# A minibinder against a fish tyrosine phosphatase domain

The target is a tyrosine-protein phosphatase domain-containing protein from Percomorphaceae, and the starting design is a 70-residue minibinder.

Target sequence: MNTRWSSLWQNLQNLQPLDDCLIGQTKENKKKNRYKNIVPFDTTRVVLGKDGGYINANFIKMPVKDESYMYIACQGPLPTTLGDFWQMIWEQKSNVIAMMTQEVEGGKVKCQRYWPDTPRTAEMVDDRLQITLIKDQYLDNFVIRLIEVKDVQVSSWSHFGRHLNYKHRY

Starting design: MKKLIVIVEMLDKEKAKKKSKLMNLFKLGLEDSEEISDFLKKIREKAKKLFGGESDDKIIIIVYDPKSKS

Predicted complex (target, then binder):
Amino acid sequence: MNTRWSSLWQNLQNLQPLDDCLIGQTKENKKKNRYKNIVPFDTTRVVLGKDGGYINANFIKMPVKDESYMYIACQGPLPTTLGDFWQMIWEQKSNVIAMMTQEVEGGKVKCQRYWPDTPRTAEMVDDRLQITLIKDQYLDNFVIRLIEVKDVQVSSWSHFGRHLNYKHRY
Amino acid sequence: MKKLIVIVEMLDKEKAKKKSKLMNLFKLGLEDSEEISDFLKKIREKAKKLFGGESDDKIIIIVYDPKSKS
């Protein structure tokens, strides 16, 4: 065990015992956490949609020089939270995902694969987002995957027989 | 509507472990942010190159599994 990291972790938890992590620990949401004891603070969690949806993810604000950039730290998605994960990506307008864990380590799934495993194949995420692996590239220390995300849900106009697409051509 | 997204998977397991543990500590607001800041800066620089200055978009970081002691 790396005692340096364990000590820092324990000290940090002691310094912030009053920060609430209640939303991630409800009966409904605790099953959405990869580990029971690793949940986001209520105050910095990424909120899904307009109804307060839950994902195990936090905003992190990082000063870089005279600028301040926003990042999101999140757990590796579970099979049951893939939709939530892609909803977060879509809602937060994220275009880069830095995956710092491998999919499987020591025979255990550490991050559910959330991209299509075959180039040029498409997979649906629920009934709204279609994801396609365009290509991947293996480098010395990285795998880079280019993904196309398409919102395939038609507007309610088209659902009720409107001819919206042809109007756009004029 | 279509978007392009890049997934960068780190293959250096020991480097990923260290960065992820620092990110977890930074999530709690008590870590030395210079090392994490340098790492995130490099990721953002690569993102600017790929997407032509979409640097204001939030970069998602999937942190290392803390139970990685196989």
């Amino acid at each position: 065990m790396n005692t340096r990291w364990s000590s820092l972790w324990q000290n940090l938890q002691n310094l912030q015992p009053l920060d609430d992590c209640l939303i991630g620990q409800t009966k409904e949401n605790k099953k959405k956490n990869r580990y029971k004891n690793i949940v986001p603070f209520d105050t910095t969690r990424v909120v899904l949609g307009k109804d307060g949806g839950y994902i195990n993810a936090n905003f992190i604000k990082m000063p870089v020089k005279d600028e301040s950039y926003m990042y999101i730290a999140c757990q590796g998605p579970l099979p049951t939270t893939l939709g939530d994960f892609w909803q977060m990506i879509w809602e937060q307008k994220s275009n880069v995902i830095a995956m710092m864990t491998q999919e499987v380590e020591g025979g255990k799934v550490k991050c559910q694969r959330y991209w299509p495993d075959t180039p040029r194949t498409a997979e649906m995420v629920d009934d709204r987002l279609q994801i396609t692996l365009i290509k991947d590239q293996y480098l010395d220390n990285f795998v880079i995957r280019l993904i196309e995300v398409k919102d395939v849900q038609v507007s309610s106009w088209s659902h009720f027989g409107r001819h919206l697409n042809y109007k756009h051509r004029y | 509507m279509k978007k392009l997204i890049v997934i960068v998977e780190m293959l250096d397991k020991e480097k990923a472990k260290k960065k992820s543990k620092l990110m977890n500590l930074f999530k709690l607001g008590l870590e030395d942010s210079e090392e994490i800041s340098d790492f995130l800066k490099k990721i953002r620089e690569k993102a600017k190159k790929l997407f032509g200055g979409e640097s204001d978009d939030k970069i998602i970081i999937i942190v290392y599994d803390p139970k990685s002691k196989s």

The binder's first strand lies between target residues 95–99 and 141–151. Its second strand and the loop before it run between target residues 72–74 and 96–100, while two helices cover nearby surface. All structures and binding outcomes here are computed predictions; none comes from an assay.

Each variant is compared with the parent sequence, the best design so far, and its substitutions carry forward only if it does better. Substitutions always refer to the binder.

## The first helix and the strands

Q: Binder Leu22 touches target Trp5, Phe26 touches target Ile60 and Met62, and binder Ile60 nestles among target Ile72, Met88, Ile89 and Ile97. After L22N, F26E and I60G, does binding go down?

A: No, it is predicted to stay level. The pose shifts, Asn22 and Glu26 find no lasting partners, and Gly60 hydrogen-bonds through its backbone to target Ile72. Rearrangement may offset the lost packing.

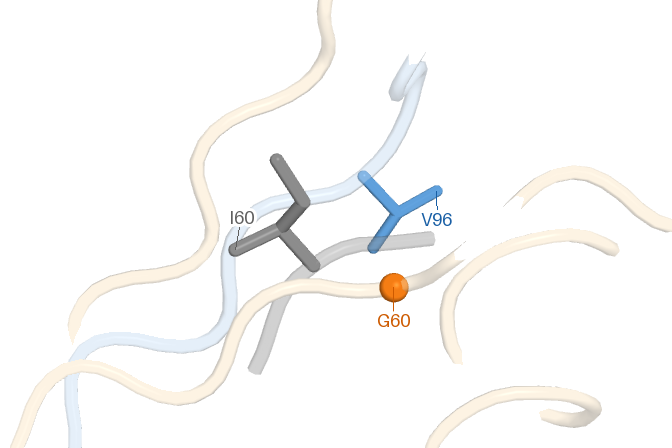
I60G near target Val96, old binder overlaid on the new pose, with old side chains gray, new ones orange and target residues blue. Here and below, any dashes link polar atoms that lie close in one sampled model; the discussion ignores those that don't recur across predictions.

Q: Leu22 rests on target Trp5, and Met23 grazes target Ile60 and Ala73. How would L22R with M23A change the interaction?

A: It likely wouldn't change the predicted binding. Neither new residue holds a contact in the shifted pose, suggesting that the old ones contribute little.

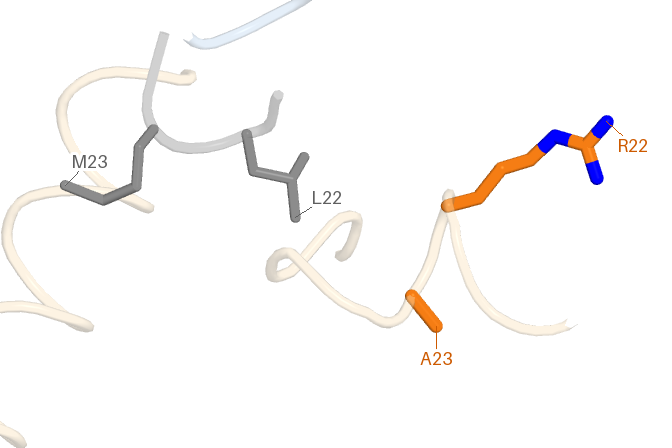
L22R and M23A in overlay, with no target residue near enough to draw.

Q: Ile7 packs against target Ile97, Tyr114, Trp115 and Ile147, and Ile61 against target Tyr71 and Met100. Is binding diminished in the I7W, I61W variant?

A: Yes, predicted binding is greatly diminished, and no reliable pose emerges. Tryptophan may be too bulky for one or both sites.

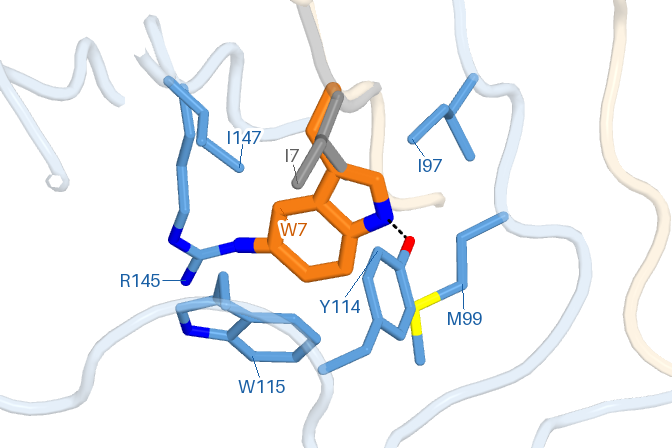
I7W beside target Ile97, Tyr114, Trp115 and Ile147.

Q: Met10 touches target Met100 and Phe142, Leu11 covers target residues 141–143, and Lys27 hydrogen-bonds to target Asn58. After M10S, L11K and K27S, does binding drop?

A: No, it stays level in the model. Ser27 loses contact, but Ser10 and Lys11 keep their backbone bonds to target Met99 and Asn141, which probably matter more than the side chains.

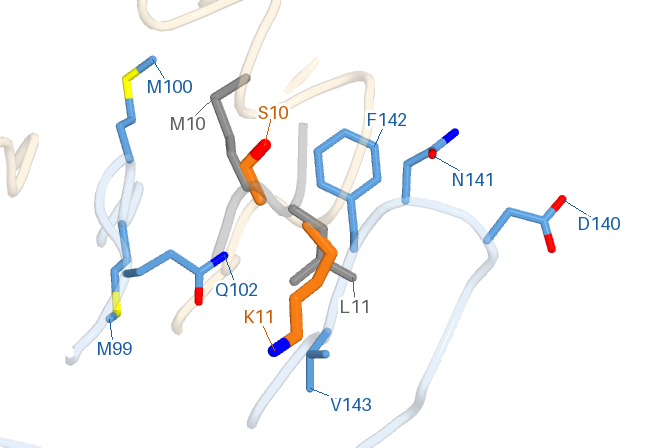
M10S and L11K near target Met99, Asn141, Phe142 and Val143.

Q: Ile36 brushes target Met62, binder Ile60 fills the hydrophobic pocket by target Ile89, and Asp65 bonds to target Tyr35 and Lys110. What would I36L, I60L and D65F do?

A: They would weaken predicted binding severely, leaving no dependable pose. Phenylalanine cannot replace aspartate's salt bridge to the lysine, a plausible cause, though the leucines could share the blame.

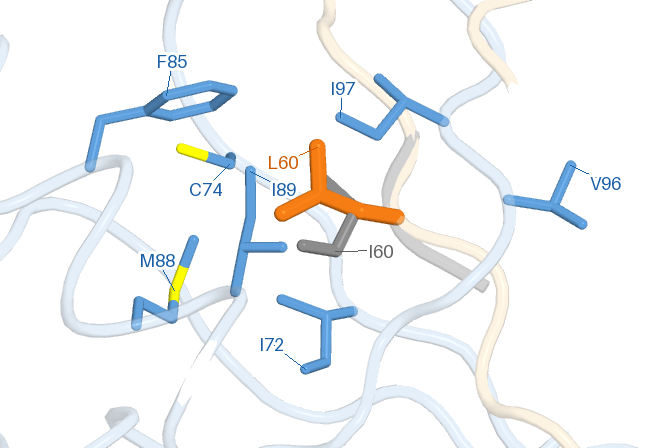
I60L among target Ile72, Phe85, Met88, Ile89 and Ile97.

## Helix faces and strand ends

Q: Phe26 lies on target Ile60 and Met62, and Ala47 on target Val96. Is binding diminished with F26Y and A47G?

A: No, it is predicted to be undiminished. Tyr26 only skims target Phe41, and Gly47 only skims target Val96. New contacts from binder Ile5 and Ile59 may compensate.

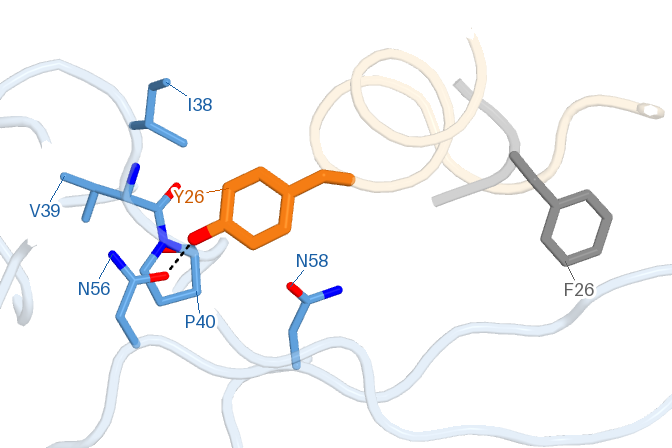
F26Y in overlay near target Ile38, Pro40, Asn56 and Asn58.

Q: Met23 lightly touches target Ile60 and Ala73, while Ala47 meets target Val96. Does binding fall after M23L and A47E?

A: No, computed binding holds steady. Leu23 has no stable partner, and Glu47 still packs on target Val96, perhaps through the nonpolar stem of its side chain.

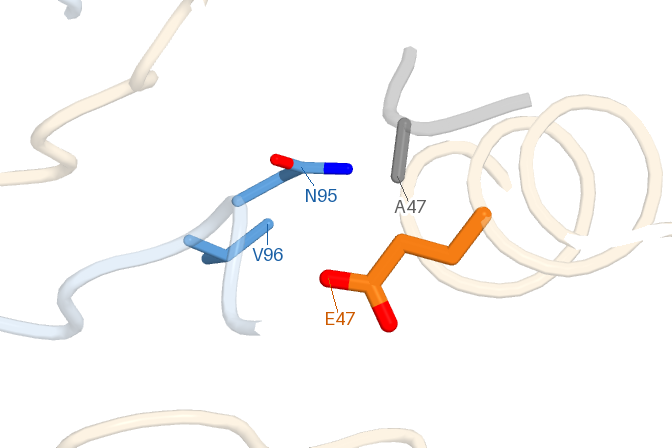
A47E in overlay beside target Asn95 and Val96.

Q: Ala16 contacts target Met100, and Lys21 contacts target Trp5. How would A16T and K21E affect the interaction?

A: They are expected to make little difference. Both contacts vanish as the pose shifts, so neither appears essential.

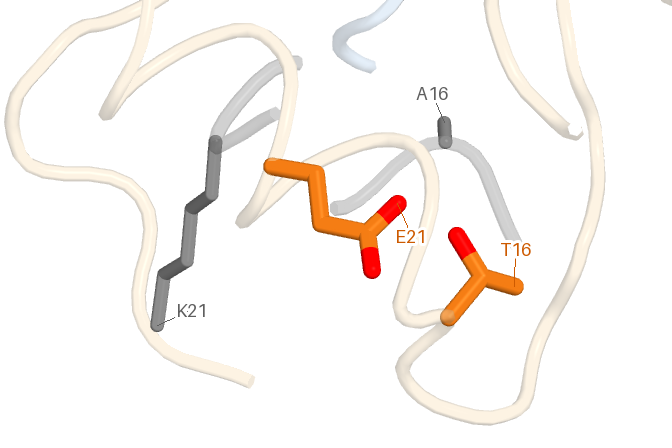
A16T and K21E in overlay, with no target residue close enough to show.

Q: Phe39 touches target Met100, and Ile62 sits among target Phe85, Ile97, Met99, Cys111 and Tyr114. Is binding reduced in the F39A, I62V variant?

A: No, the prediction is about the same. Ala39 loses contact, while Val62 packs on target Met100 and trades its backbone partners, target Ala98 and Met100, for Ile72 and Cys74. This strand seems able to pair in more than one way.

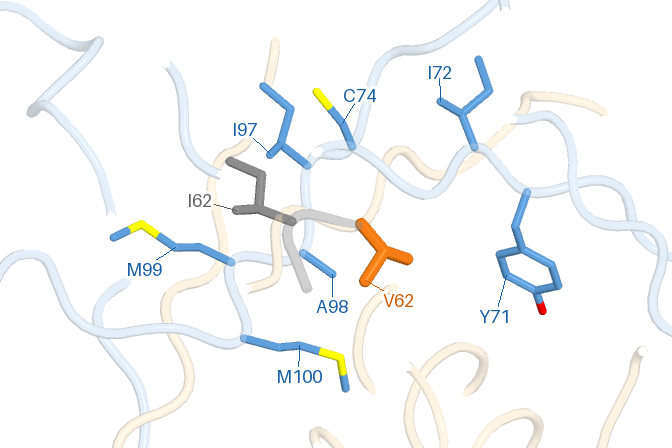
I62V near target Ile72, Cys74, Ala98 and Met100.

Q: Leu11 covers target residues 141–143, Ile36 grazes target Met62, and Glu54 has no regular partner. After L11K, I36G and E54L, does binding go down?

A: No, modelled binding stays level. Gly36 loses contact, and Leu54 brushes target Asn95 and Val96. Lys11 preserves leucine's contacts, probably because its long chain can pack similarly.

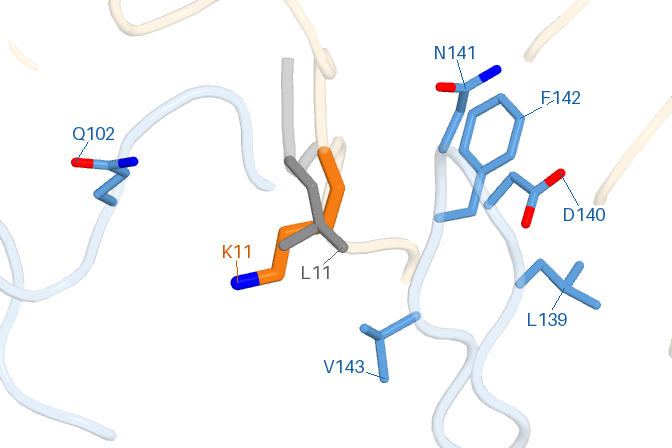
L11K beside target Asn141, Phe142 and Val143.

Q: Glu9 forms a salt bridge with target Arg145, and Asp57 contacts target Lys93 and Asn95. How would E9Q and D57E change things?

A: They likely wouldn't alter predicted binding. Glu57 disengages, while Gln9 hydrogen-bonds to target Arg145, suggesting that a neutral polar group suffices there.

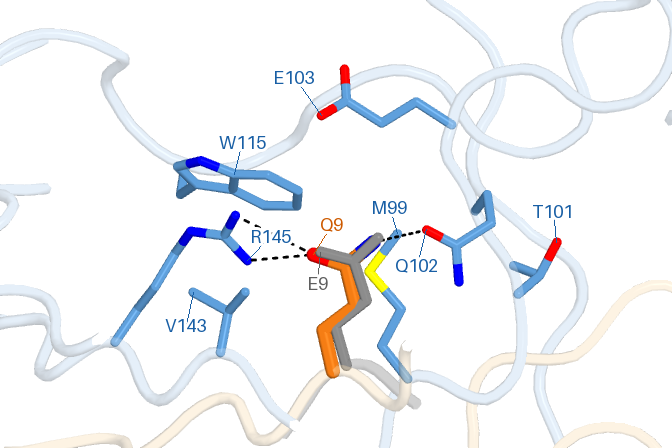
E9Q near target Met99, Glu103, Val143 and Arg145.

Q: Leu30 touches target Leu12, and Leu40 touches target Met62 and Tyr71. Is binding diminished by L30V with L40E?

A: No, it is computed to be undiminished. Val30 loses contact and Glu40 moves against target Tyr69, so the helices seem to have room to resettle.

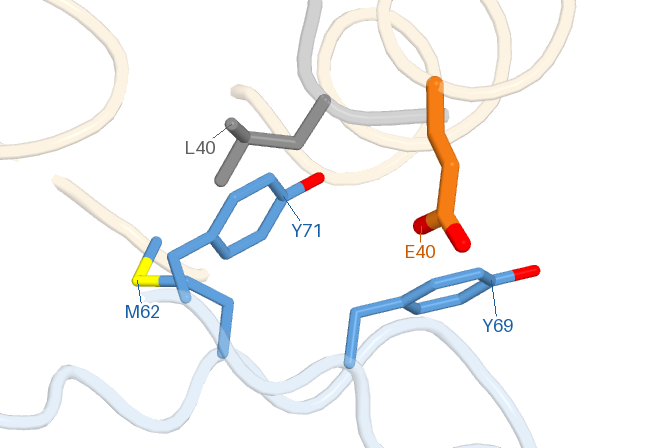
L40E near target Met62, Tyr69 and Tyr71.

## The strands and their flanking loops

Q: Val6 makes backbone bonds to target Asn95 and Ile97, Glu9 pairs with target Arg145, and Arg44 contacts target Tyr69 and Met70. Does binding decline after V6I, E9S and R44M?

A: No, it is predicted to stay level. Ile6 keeps the backbone bonds, Ser9 hydrogen-bonds to target Arg145, and Met44 packs on target Val96. Position 9 again appears to manage without a charge.

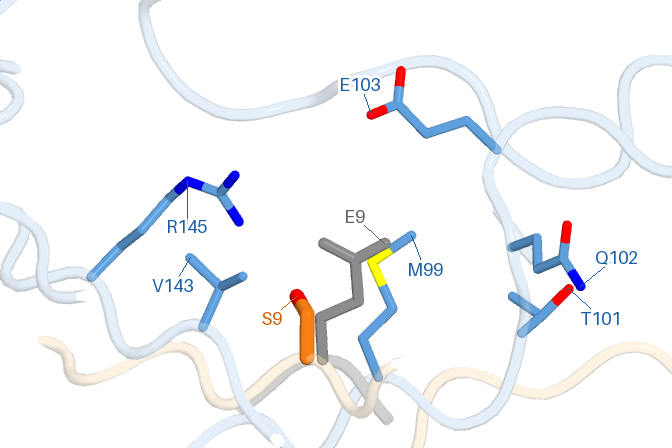
E9S near target Met99, Val143 and Arg145.

Q: Val6 pairs with the target's backbone, Phe26 rests on target Ile60 and Met62, and Tyr64 contacts target Met100, Thr101 and Glu105. How would V6K, F26Y and Y64F change the interaction?

A: They would strengthen predicted binding, and this variant becomes the parent sequence. Lys6 keeps its backbone bonds, and Tyr26 reaches target Ile38, Pro40 and Asn58, hydrogen-bonding to Asn56. Phe64 packs on target Ala73 and Cys74 and makes backbone bonds to Cys74 and Gly76. Losing the hydroxyl that could hold target Glu105 may favor this arrangement, but no substitution is isolated, and F26Y brought no gain alongside A47G.

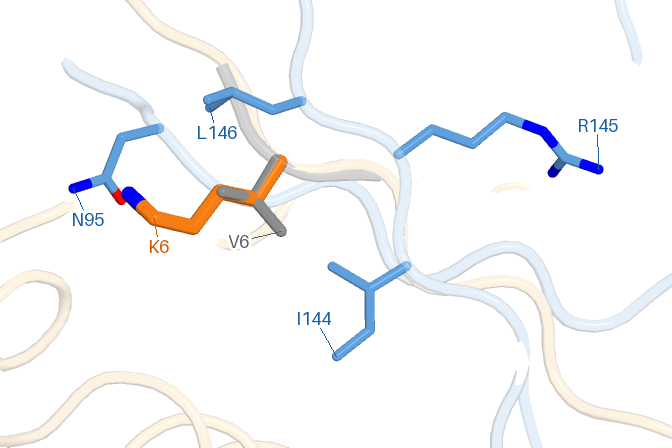
V6K near target Asn95, Ile144, Arg145 and Leu146.

Q: In the new parent sequence, Lys3 hydrogen-bonds to the backbone of target Ile89, Trp90 and Gln92. Binder Ile60 now lies on target Tyr71, pairing with Met70 and Ile72. Is binding diminished with K3R and I60E?

A: Yes, predicted binding is diminished. Of those lysine bonds, Arg3 keeps only the one to target Trp90. Glu60 packs on target Tyr71 and Val96 but loses the Met70 bond. Arginine's broad tip may fit the end of the target's helix less well.

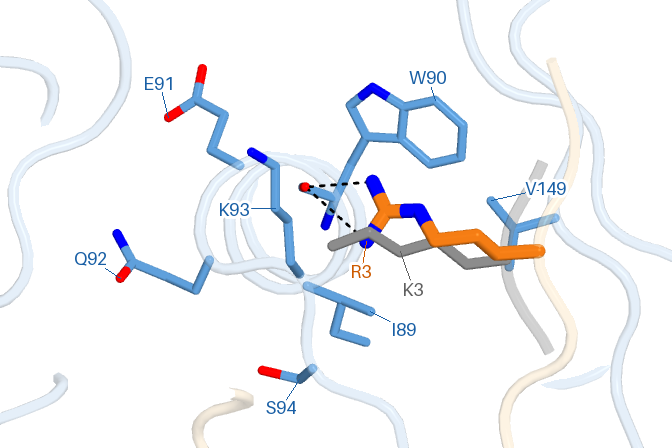
K3R beside target Ile89, Trp90, Gln92 and Lys93.

Q: Asn24 has no lasting contact, and binder Ile60 lies on target Tyr71. After N24I and I60E, does binding go down?

A: Yes, predicted binding falls sharply, and no trustworthy pose is found. The parent sequence's contacts do not explain so large a loss.

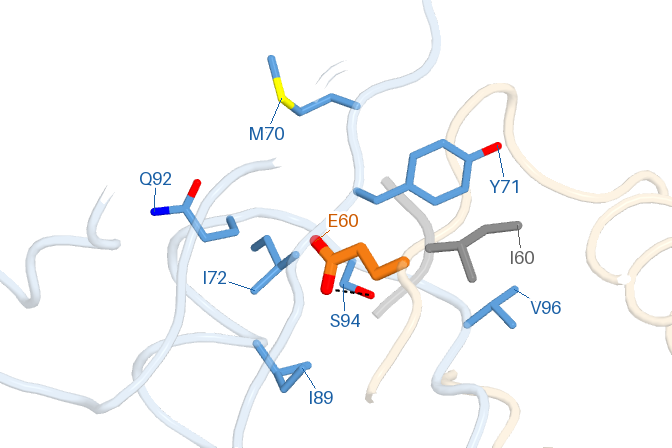
I60E near target Met70, Tyr71, Ile72 and Val96.

Q: Lys3 bonds to the target helix ending at Gln92, Glu31 has no steady partner, and binder Ile60 touches target Tyr71. What would K3R, E31D and I60E do?

A: They would weaken modelled binding. Asp31 stays unengaged, and Glu60 adds a bond to the backbone of target Val96. Arg3 again loses the bonds to target Ile89 and Gln92, which may contribute.

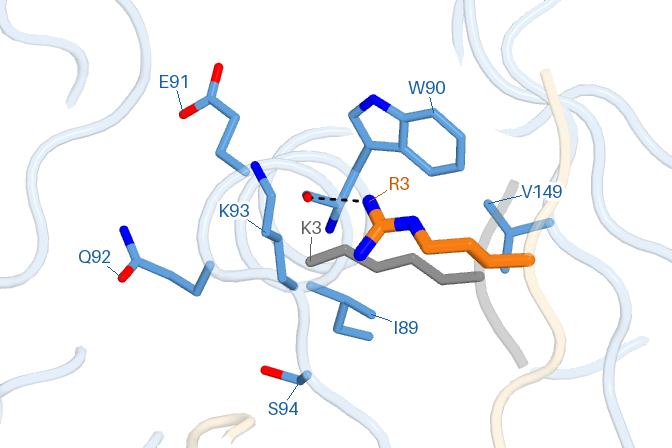
K3R near target Ile89, Trp90 and Gln92.

Q: Ile7 occupies the pocket by target Tyr114 and Trp115, and Glu9 pairs with target Arg145. Is binding diminished in the I7T, E9F variant?

A: Yes, it is predicted to be weaker. Neither new residue holds a contact, and binder Met1 and Lys2 lose their bonds to target Asp151 and Glu148. Threonine may be too small and polar for the pocket, or phenylalanine a poor partner for the arginine.

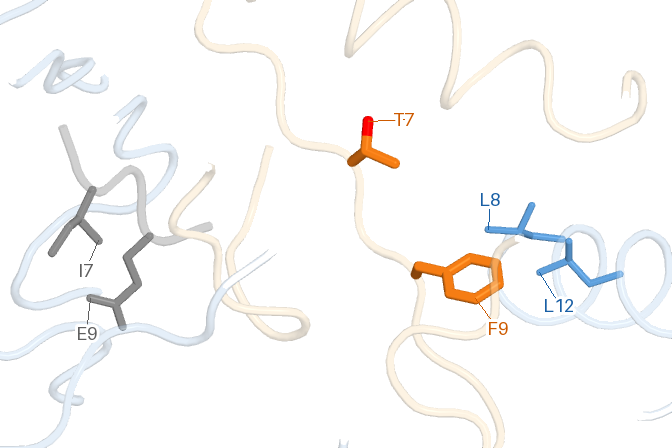
I7T and E9F in overlay near target Leu8 and Leu12.

Q: Lys19 now has no stable contact, and binder Ile60 lies on target Tyr71. After K19F and I60E, does binding go down?

A: No, predicted binding goes up instead, and both substitutions are kept. Phe19 packs on target Met100, while Glu60 touches target Tyr71 and Val96 and keeps the backbone bond to Ile72. Since I60E fared worse with other companions, the aromatic ring against methionine is the likelier source of the gain, though K19F is not tested alone.

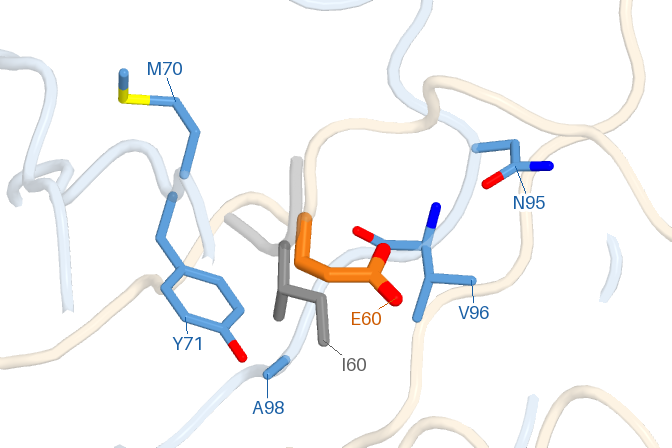
I60E near target Met70, Tyr71, Val96 and Ala98.

## The whole interface

The best design carries V6K, K19F, F26Y, I60E and Y64F. It is predicted to bind far better than the starting design, with a confidently modelled interface.

Final design: MKKLIKIVEMLDKEKAKKFSKLMNLYKLGLEDSEEISDFLKKIREKAKKLFGGESDDKIEIIVFDPKSKS

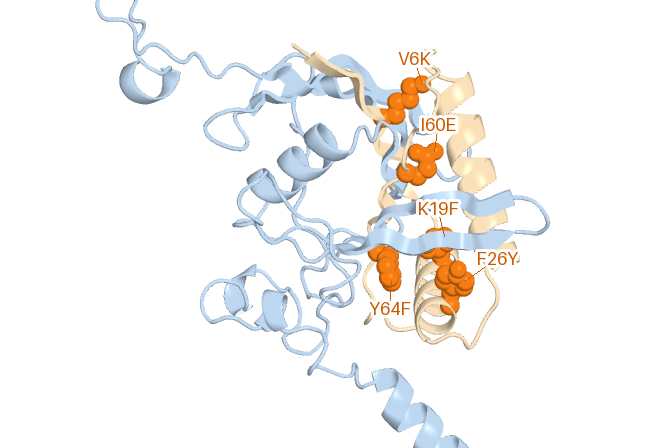
The final complex, with the target pale blue, the binder pale orange and the substituted side chains as orange spheres.

## What this target wants

The predictions favor two binder strands that pair with the target's backbone on both sides. In the first, they favor medium-sized hydrophobic residues at Ile5 and Ile7, facing target Trp86 and Ile97, and lysine at position 3, beside target Trp90. Position 9 suits a polar partner for target Arg145: glutamate, glutamine or serine.

The second strand ends up displaced by one residue, so binder Ile61 fills the hydrophobic pocket by target Met88 and Ile89, and Val63 meets target Phe85. Beyond it, the best model has Phe64 paired with target Cys74 and acidic Asp65 against target Lys110. The helices tolerate many substitutions, with the favored design placing Phe19 on target Met100 and Tyr26 on target Ile60 and Met62.

The predictions argue against tryptophan at 7 and 61, threonine at 7 with phenylalanine at 9, and the combination I36L, I60L and D65F. Glutamate at 60 is disfavored alongside Arg3 or Ile24 and does well only with Phe19. All these cautions come from combined substitutions, so none convicts a single residue.